# Reshaping a nanobody against an algal prefoldin

The target is prefoldin from Scenedesmaceae, possibly a single domain of it: MPEEKRQQEDLQPFIELQEKLAMNISFQQAVQQQLQRSMISTKRSELTLQELSSMSNSVPMYKQVGKAYFMAPMQQVVDELKDDISGSQDEAKKLVQQREHADKAIRATEAEIQELMKAHPEAVKQLAAMGS

The starting binder is a nanobody (VHH) of 122 residues: QVQLVESGGGLVQAGGSLRLSCAASGLIFSSSTNGWFRQAPGKEREFVAAIDDKGNTKYADSVKGRFTISRDNSKNTQYLQMNSLKPEDTAVYYCAALRRHSPRTNVPIFYWGQGTQVTVSS

Structure prediction before any mutation:
């Protein structure tokens, strides 16, 4: 009866790969949420720039520095918004790369699971008993 | 993150009863198929019972009539009522959940708890 020993070994690698797959998917979802927040922040800054383009340069502008507000020239506010947009765009590029890396890890783990399923039909039968 | 936490295991004499509980976070039991597996020393992990999102139940032949799976959707918790326990029921019992819809993958995702020991003495 060596079948029990082999089937226990087969199930353990399945459990580990299923956990790895779930972790990679959770990570990708977190990265996607960060990307969406970065895109919203960038859009907000872009809309602020658009509104400023219709205003007189003589309108007083105030910016927050710590807990205080200070008057600043409109051009300084505009320049800082442009820098914020550029930084947010750089962050978004990094997040897209992380999302693509996570996608590759998910697909690689899927392939490992499918290969394990082909090699261990006994383990597949036990898992299928629940899913039917 | 999905977490499944089992409780209610222990030592009981043959003919006795135990009720296992499994609480979930990060996954909604009422939207999944969930259930129980068990693993005795030196044996493979085997299916025990399942309940789907519609409340349909399925049991292994060895436990039919003795075990009952149920779910409390308000607590996101599933239960395994084990009656007429036999020494052969001695095992680590694992809570399991199958996510039916995963837009990120076509491979079914099973989530597992850490297990709770059930020991049935003669």
């Amino acid at each position: 009866m060596p079948e029990e020993k082999r089937q226990q070994e087969d199930l353990q690698p399945f459990i580990e790969l299923q956990e790895k797959l779930a972790m990679n998917i959770s990570f990708q979802q977190a990265v996607q949420q960060q990307l969406q927040r970065s895109m919203i922040s960038t859009k907000r800054s872009e809309l602020t720039l658009q509104e400023l383009s219709s205003m007189s340069n003589s309108v007083p502008m105030y910016k927050q520095v710590g807990k205080a507000y200070f008057m600043a020239p409109m051009q300084q506010v505009v320049d800082e918004l442009k820098d914020d947009i550029s930084g947010s765009q750089d962050e978004a590029k990094k997040l897209v790369q992380q999302r693509e890396h996570a996608d590759k890890a998910i697909r690689a783990t899927e392939a490992e699971i499918q290969e394990l399923m082909k090699a261990h039909p006994e383990a597949v039968k036990q898992l299928a008993a629940m899913g039917s | 993150q999905v977490q499944l936490v089992e409780s209610g295991g222990g030592l009981v004499q043959a003919g006795g009863s135990l009720r296992l509980s499994c609480a979930a976070s990060g996954l909604i039991f009422s939207s999944s198929t969930n259930g129980w597996f068990r693993q005795a020393p030196g044996k493979e992990r085997e299916f025990v019972a399942a309940i789907d999102d519609k409340g349909n139940t399925k049991y292994a032949d060895s436990v039919k009539g003795r075990f009952t799976i149920s779910r409390d959707n308000s607590k996101n918790t599933q239960y395994l009522q084990m009656n007429s326990l036999k020494p052969e029921d001695t095992a680590v019992y694992y809570c399991a959940a199958l996510r039916r819809h995963s837009p990120r993958t076509n491979v079914p995702i099973f989530y597992w708890g850490q297990g709770t020991q059930v020991t049935v003495s003669s």

The site is mostly helical. It takes in the target's stretch from L11 to Q29, a patch around R107 and E110, and the end of the chain from Q126 onward. Greasy side chains such as I25, L127 and M130 lie among polar ones such as Q18. The nanobody meets this surface mainly with its CDR3 loop and its framework.

Every structure and outcome here is computed, so the verdicts reflect predicted interfaces and not measured affinities. Residues are numbered sequentially along each chain, without an antibody numbering scheme. Each trial is compared with the parent sequence, meaning the best design up to that point.

## 1. P108→S

Replacing the binder's P108 with serine is predicted to be harmful. This CDR3 proline makes a backbone hydrogen bond to target Q18, while the serine variant cannot be placed reliably on the target. Proline restricts backbone motion, so its ring may help hold the loop in shape. The starting design remains the parent sequence.

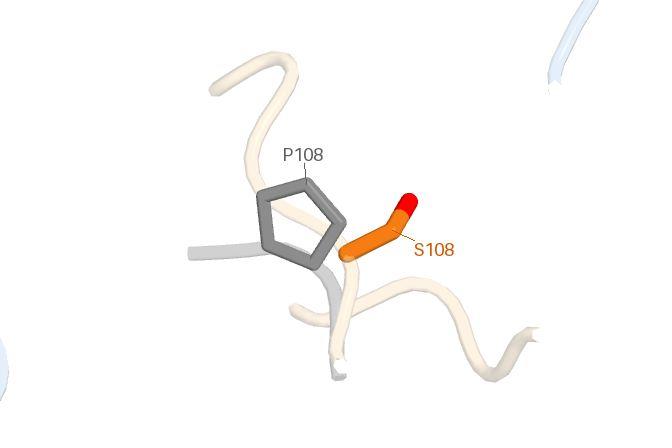
P108→S is laid onto the earlier pose, with the old side chain gray and the new one orange; target residues, blue in other close-ups, are too distant to be drawn. Each close-up shows one of several predicted models, with close polar atoms joined by dashes; the text counts only contacts that most of the models share.

## 2. N34→M/R104→Y

With N34→M in CDR1 and R104→Y in CDR3, the modelled interface improves. Arginine at 104 rests against target I25. Tyrosine keeps that contact, extends to Q28 and Q29, and adds a backbone hydrogen bond to R107. Position 34 only grazes target M130, before and after.

A flat ring plausibly covers this helical surface better than a flexible, charged chain, although the paired replacements cannot be credited separately. Both are carried forward.

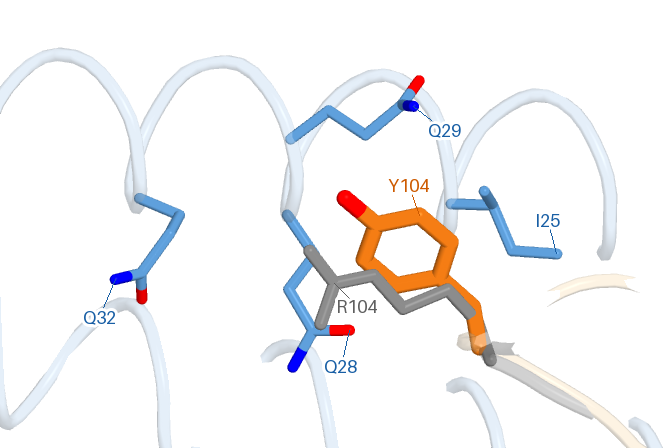
R104→Y is shown with target I25, Q28, Q29 and Q32.

## 3. G35→F/F110→L

The pair G35→F/F110→L comes out behind in the prediction. In CDR3, F110 lies against target Q18, L127 and M130, but leucine retains only the packing and backbone hydrogen bond with Q18. In CDR1, glycine just brushes M130, whereas the new F35 meets L127.

The nanobody also shifts, and its F37 trades target L11 and M130 for I15. Adding a ring at one position apparently fails to make up for removing one at the other.

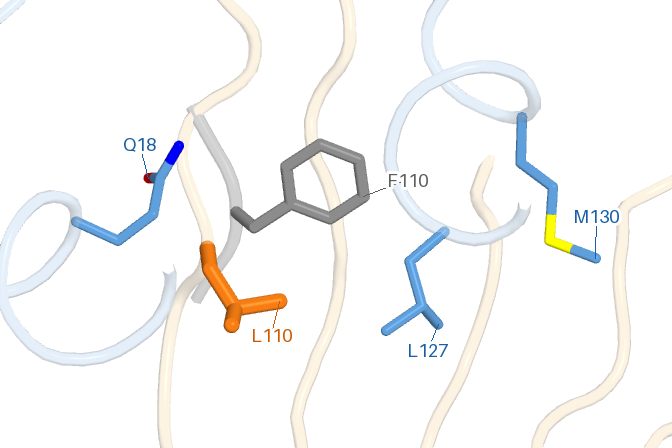
F110→L appears beside target Q18, L127 and M130.

## 4. L98→I/Y104→F

Two conservative CDR3 replacements, L98→I/Y104→F, are predicted to weaken binding. Isoleucine still touches target M130, and phenylalanine keeps all of tyrosine's contacts. What disappears is the contact between the binder's F110 and M130. Isoleucine branches close to the backbone and might disturb nearby packing, but the missing tyrosine hydroxyl could also matter.

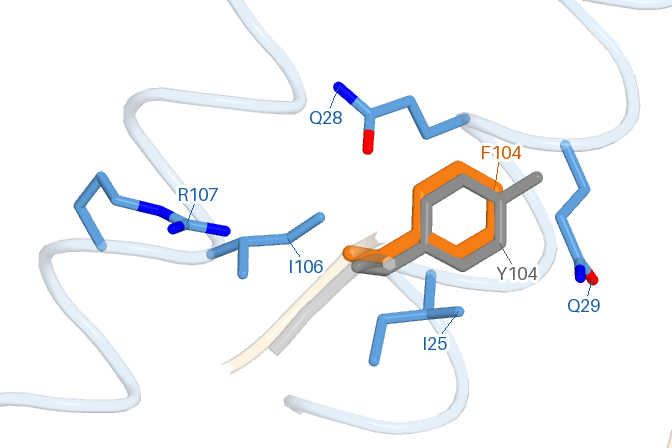
Y104→F is drawn with target I25, Q28, Q29, I106 and R107.

## 5. D53→T

In CDR2, D53→T is predicted to be neutral. Neither residue makes a lasting contact with the target, which probably explains why removing the charge matters so little. The parent sequence keeps D53.

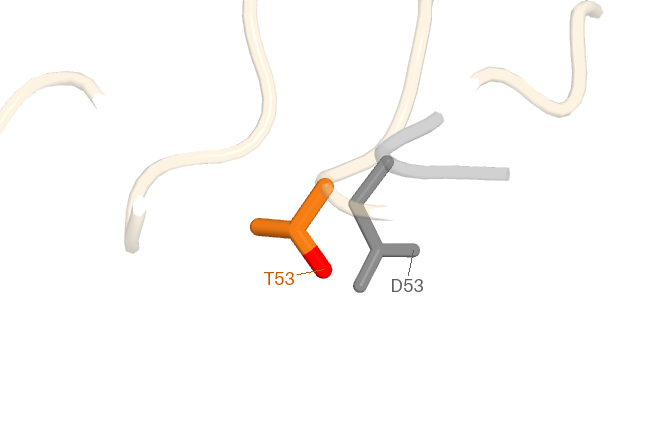
D53→T is shown with no target residue near enough to draw.

## 6. R99→T/T105→S

The modelled interface deteriorates with R99→T/T105→S, both in CDR3. T105 hydrogen-bonds to target E110 and leans on I25. Serine, which lacks threonine's methyl group, keeps the bond but loses the packing.

That lost contact is a plausible cause. Position 99 has no consistent target partner in either form, though it could affect the shape of the loop.

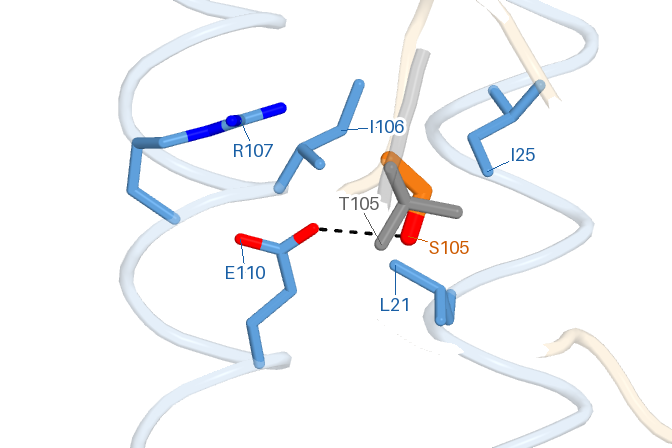
T105→S sits among target L21, I25, I106, R107 and E110.

## 7. L98→P/Y111→Q

Together, L98→P/Y111→Q are predicted to be strongly deleterious. In the parent sequence, these CDR3 residues touch target M130 and A22 respectively. The variant has no dependable pose from which to read new contacts. Proline may distort the backbone at the base of the loop, and glutamine may be a poor substitute for a ring lying against alanine.

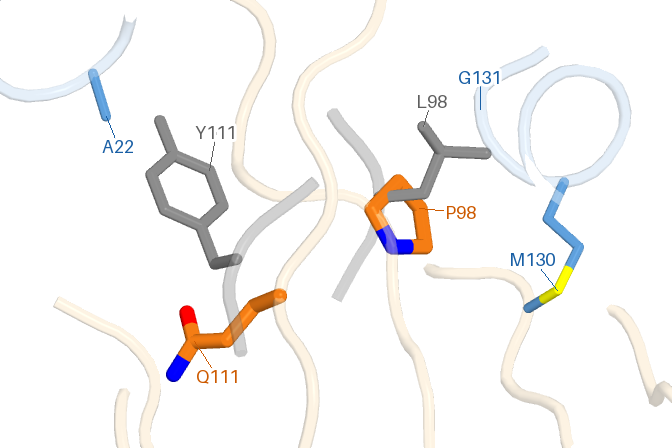
L98→P/Y111→Q is shown with target A22, M130 and G131.

## 8. F110→M

On its own, F110→M is predicted to weaken binding. Methionine preserves the backbone hydrogen bond to target Q18 and the contact with M130, but exchanges packing against Q18 and L127 for Q126. The binder's F47 also loses its backbone hydrogen bond to Q126.

This single replacement suggests that being hydrophobic is not enough at 110. The broad, rigid ring seems to bridge the target's side chains better than a flexible chain does.

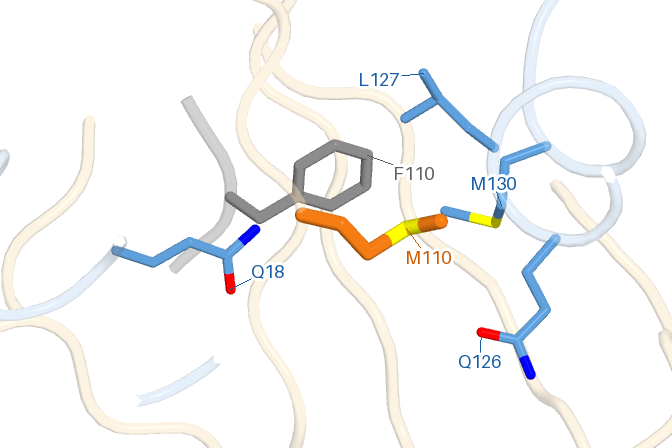
F110→M is drawn beside target Q18, Q126, L127 and M130.

## 9. T33→S/F110→L

The combination T33→S/F110→L is predicted to be harmful. Both original residues touch target M130, with F110 also reaching Q18 and L127, and both replacements are smaller. The variant's placement is too uncertain to assign contacts. The outcome fits a preference for phenylalanine at 110, though the CDR1 serine may contribute.

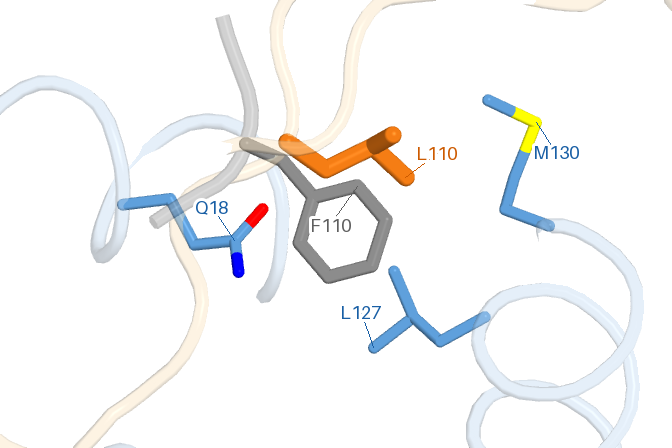
F110→L is pictured with target Q18, L127 and M130.

## 10. T105→I

The replacement T105→I is predicted to be harmless, with no clear gain. Isoleucine gives up the hydrogen bond to target E110 but stays against I25. Nearby, the binder's V107 picks up target Q114, while Y104 loses I25 and Q29.

Set beside the serine variant, this hints that nonpolar contact matters more than the hydrogen bond at 105, or that extra bulk can compensate for it. Threonine stays in the parent sequence.

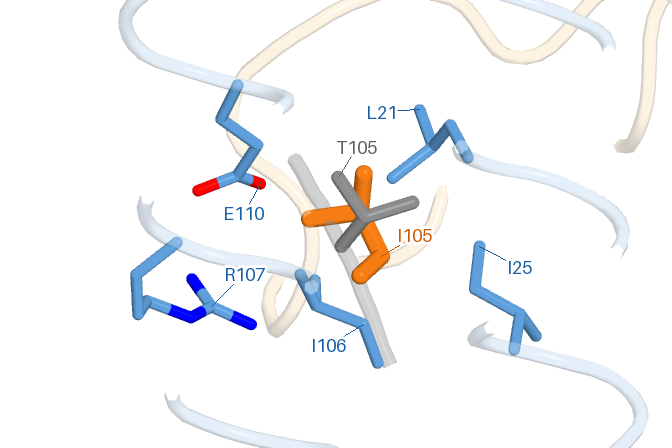
T105→I appears with target L21, I25, I106, R107 and E110.

## 11. A97→Y/T105→N

With A97→Y/T105→N in CDR3, the design comes out far behind in the prediction. A97 scarcely reaches target M130, while T105 engages I25 and E110. No convincing pose emerges for the variant. Tyrosine may be too large for the space that alanine occupies, and polar asparagine may suit I25 poorly, but the two effects cannot be separated.

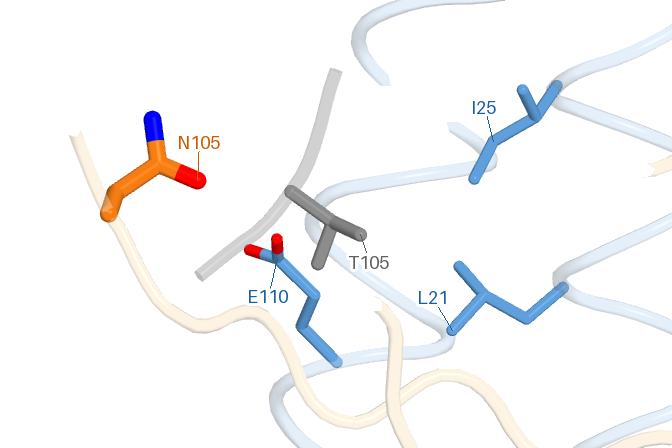
T105→N is laid onto the earlier pose beside target L21, I25 and E110.

## 12. K58→Y/V107→R

Introducing K58→Y/V107→R is predicted to weaken binding greatly. In CDR2, K58 touches target A129 and hydrogen-bonds to S132. In CDR3, V107 sits against target E110 and I113.

Arginine could in principle pair with E110, but the variant yields no trustworthy complex to show this. A long, charged side chain may fit badly where compact valine sat, and the tyrosine at 58 may add a cost of its own.

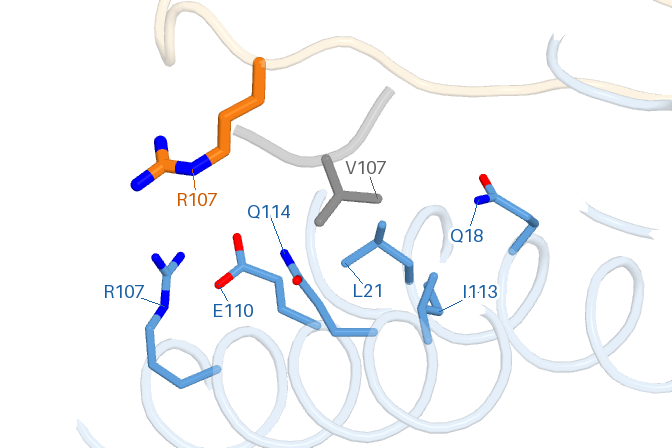
V107→R is laid onto the earlier pose among target Q18, L21, R107, E110, I113 and Q114.

## 13. T33→N/N106→K

The pair T33→N/N106→K is predicted to be beneficial. At CDR1 position 33, packing against target M130 gives way to a hydrogen bond with its backbone. In CDR3, N106 hardly meets target E110, whereas lysine lies against it and makes a backbone hydrogen bond. Its positive charge may also suit the glutamate, although no salt bridge is seen.

Elsewhere, target Q18 gains a hydrogen bond from the binder's W112 and loses the one from P108, and the bond between binder K58 and target S132 disappears. Either replacement could account for the gain, and both enter the parent sequence.

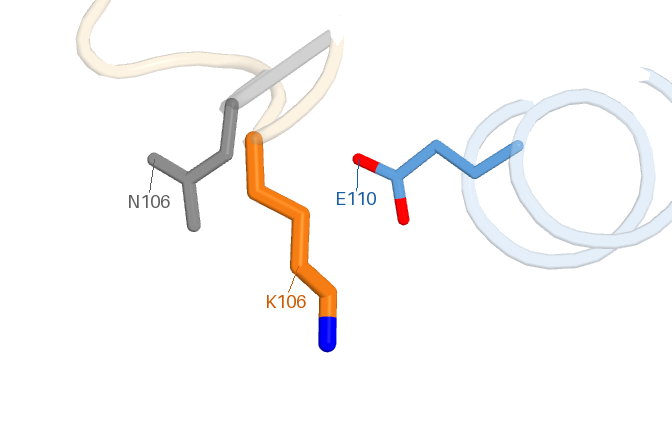
N106→K is shown next to target E110.

## 14. L98→M

In CDR3, L98→M is predicted to strengthen binding. Leucine touches target M130, and methionine reaches G131 as well. The binder's R100 also settles against target S132, although K106 stops packing against E110.

The longer, unbranched side chain probably follows the target's tail more easily, an idea consistent with the earlier variants carrying isoleucine or proline here. M98 is carried forward.

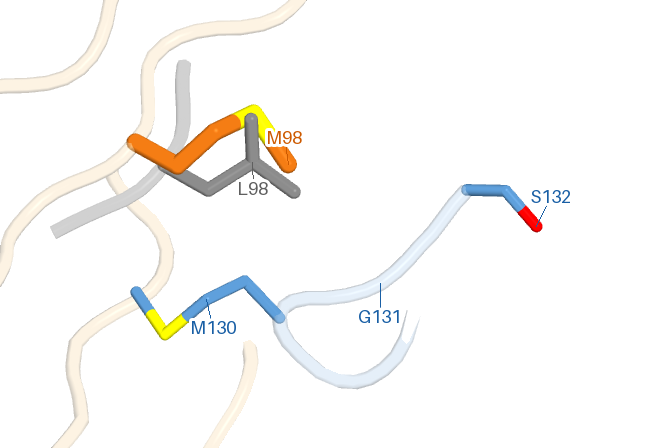
L98→M is drawn with target M130, G131 and S132.

## 15. Y104→H/K106→L

After Y104→H/K106→L, the modelled interface deteriorates. Histidine retains the backbone hydrogen bond to target R107 but none of tyrosine's packing against I25, Q28 and Q29. Leucine keeps the backbone bond to target E110 and adds packing there. The binder also loses the hydrogen bonds from R100 to target G131 and from T105 to E110.

The smaller, more polar ring is a likely contributor, though removing lysine's charge may matter too. Neither replacement is kept.

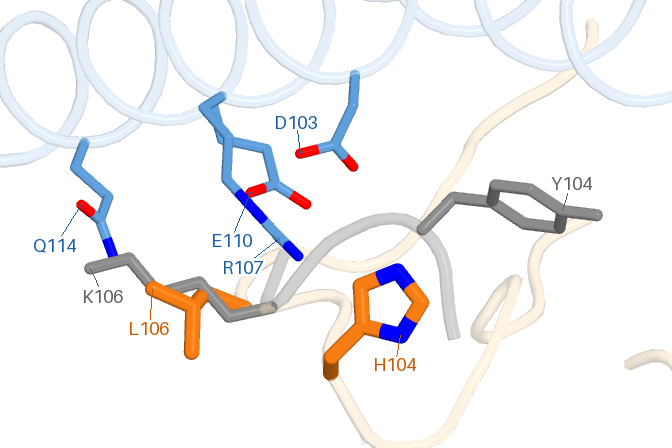
Y104→H/K106→L is shown with the old binder laid onto the new pose, near target D103, R107, E110 and Q114.

## The resulting design

The best design overall carries T33→N/N34→M/L98→M/R104→Y/N106→K: QVQLVESGGGLVQAGGSLRLSCAASGLIFSSSNMGWFRQAPGKEREFVAAIDDKGNTKYADSVKGRFTISRDNSKNTQYLQMNSLKPEDTAVYYCAAMRRHSPYTKVPIFYWGQGTQVTVSS

It comes out far ahead of the starting nanobody in the prediction, with moderate confidence in the modelled interface.

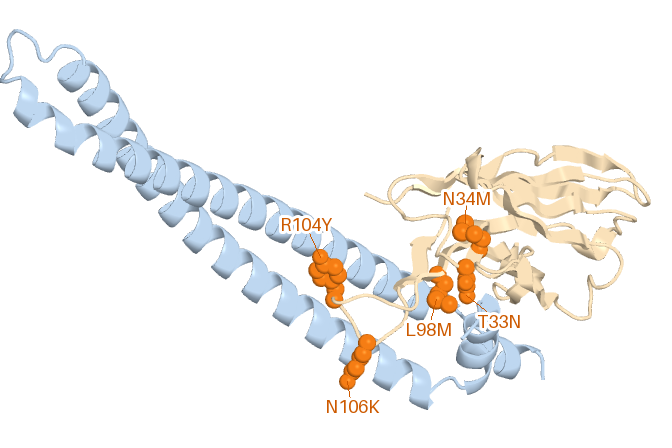
The whole final complex has the target in pale blue, the binder in pale orange and the side chains that differ from the start as orange spheres.

## What this target wants from a binder

Around target L127 and M130, the predictions favor a closely fitted hydrophobic surface, supplied by the binder's F37, A50, A96, M98, F110 and W112. The clearest preferences are for methionine over leucine at 98 and phenylalanine over methionine at 110. Polar N33 and R100 complement this patch by bonding to the backbone of the target's tail, while framework R45 and F47 extend the contact to target L11, I15, Q126 and A129.

Near target I25, the favored designs have tyrosine at 104 and some nonpolar bulk at 105, either threonine or isoleucine. The binder's I109 and Y111 cover target A22, and K106 bonds through its backbone to E110. The support for N33, M34, Y104 and K106 comes only from paired replacements.

The predictions argue against giving up the ring at 110 or swapping P108 for serine. The largest setbacks come from L98→P/Y111→Q, A97→Y/T105→N and K58→Y/V107→R, which suggests avoiding new proline, large rings or charge at the aliphatic positions of CDR3.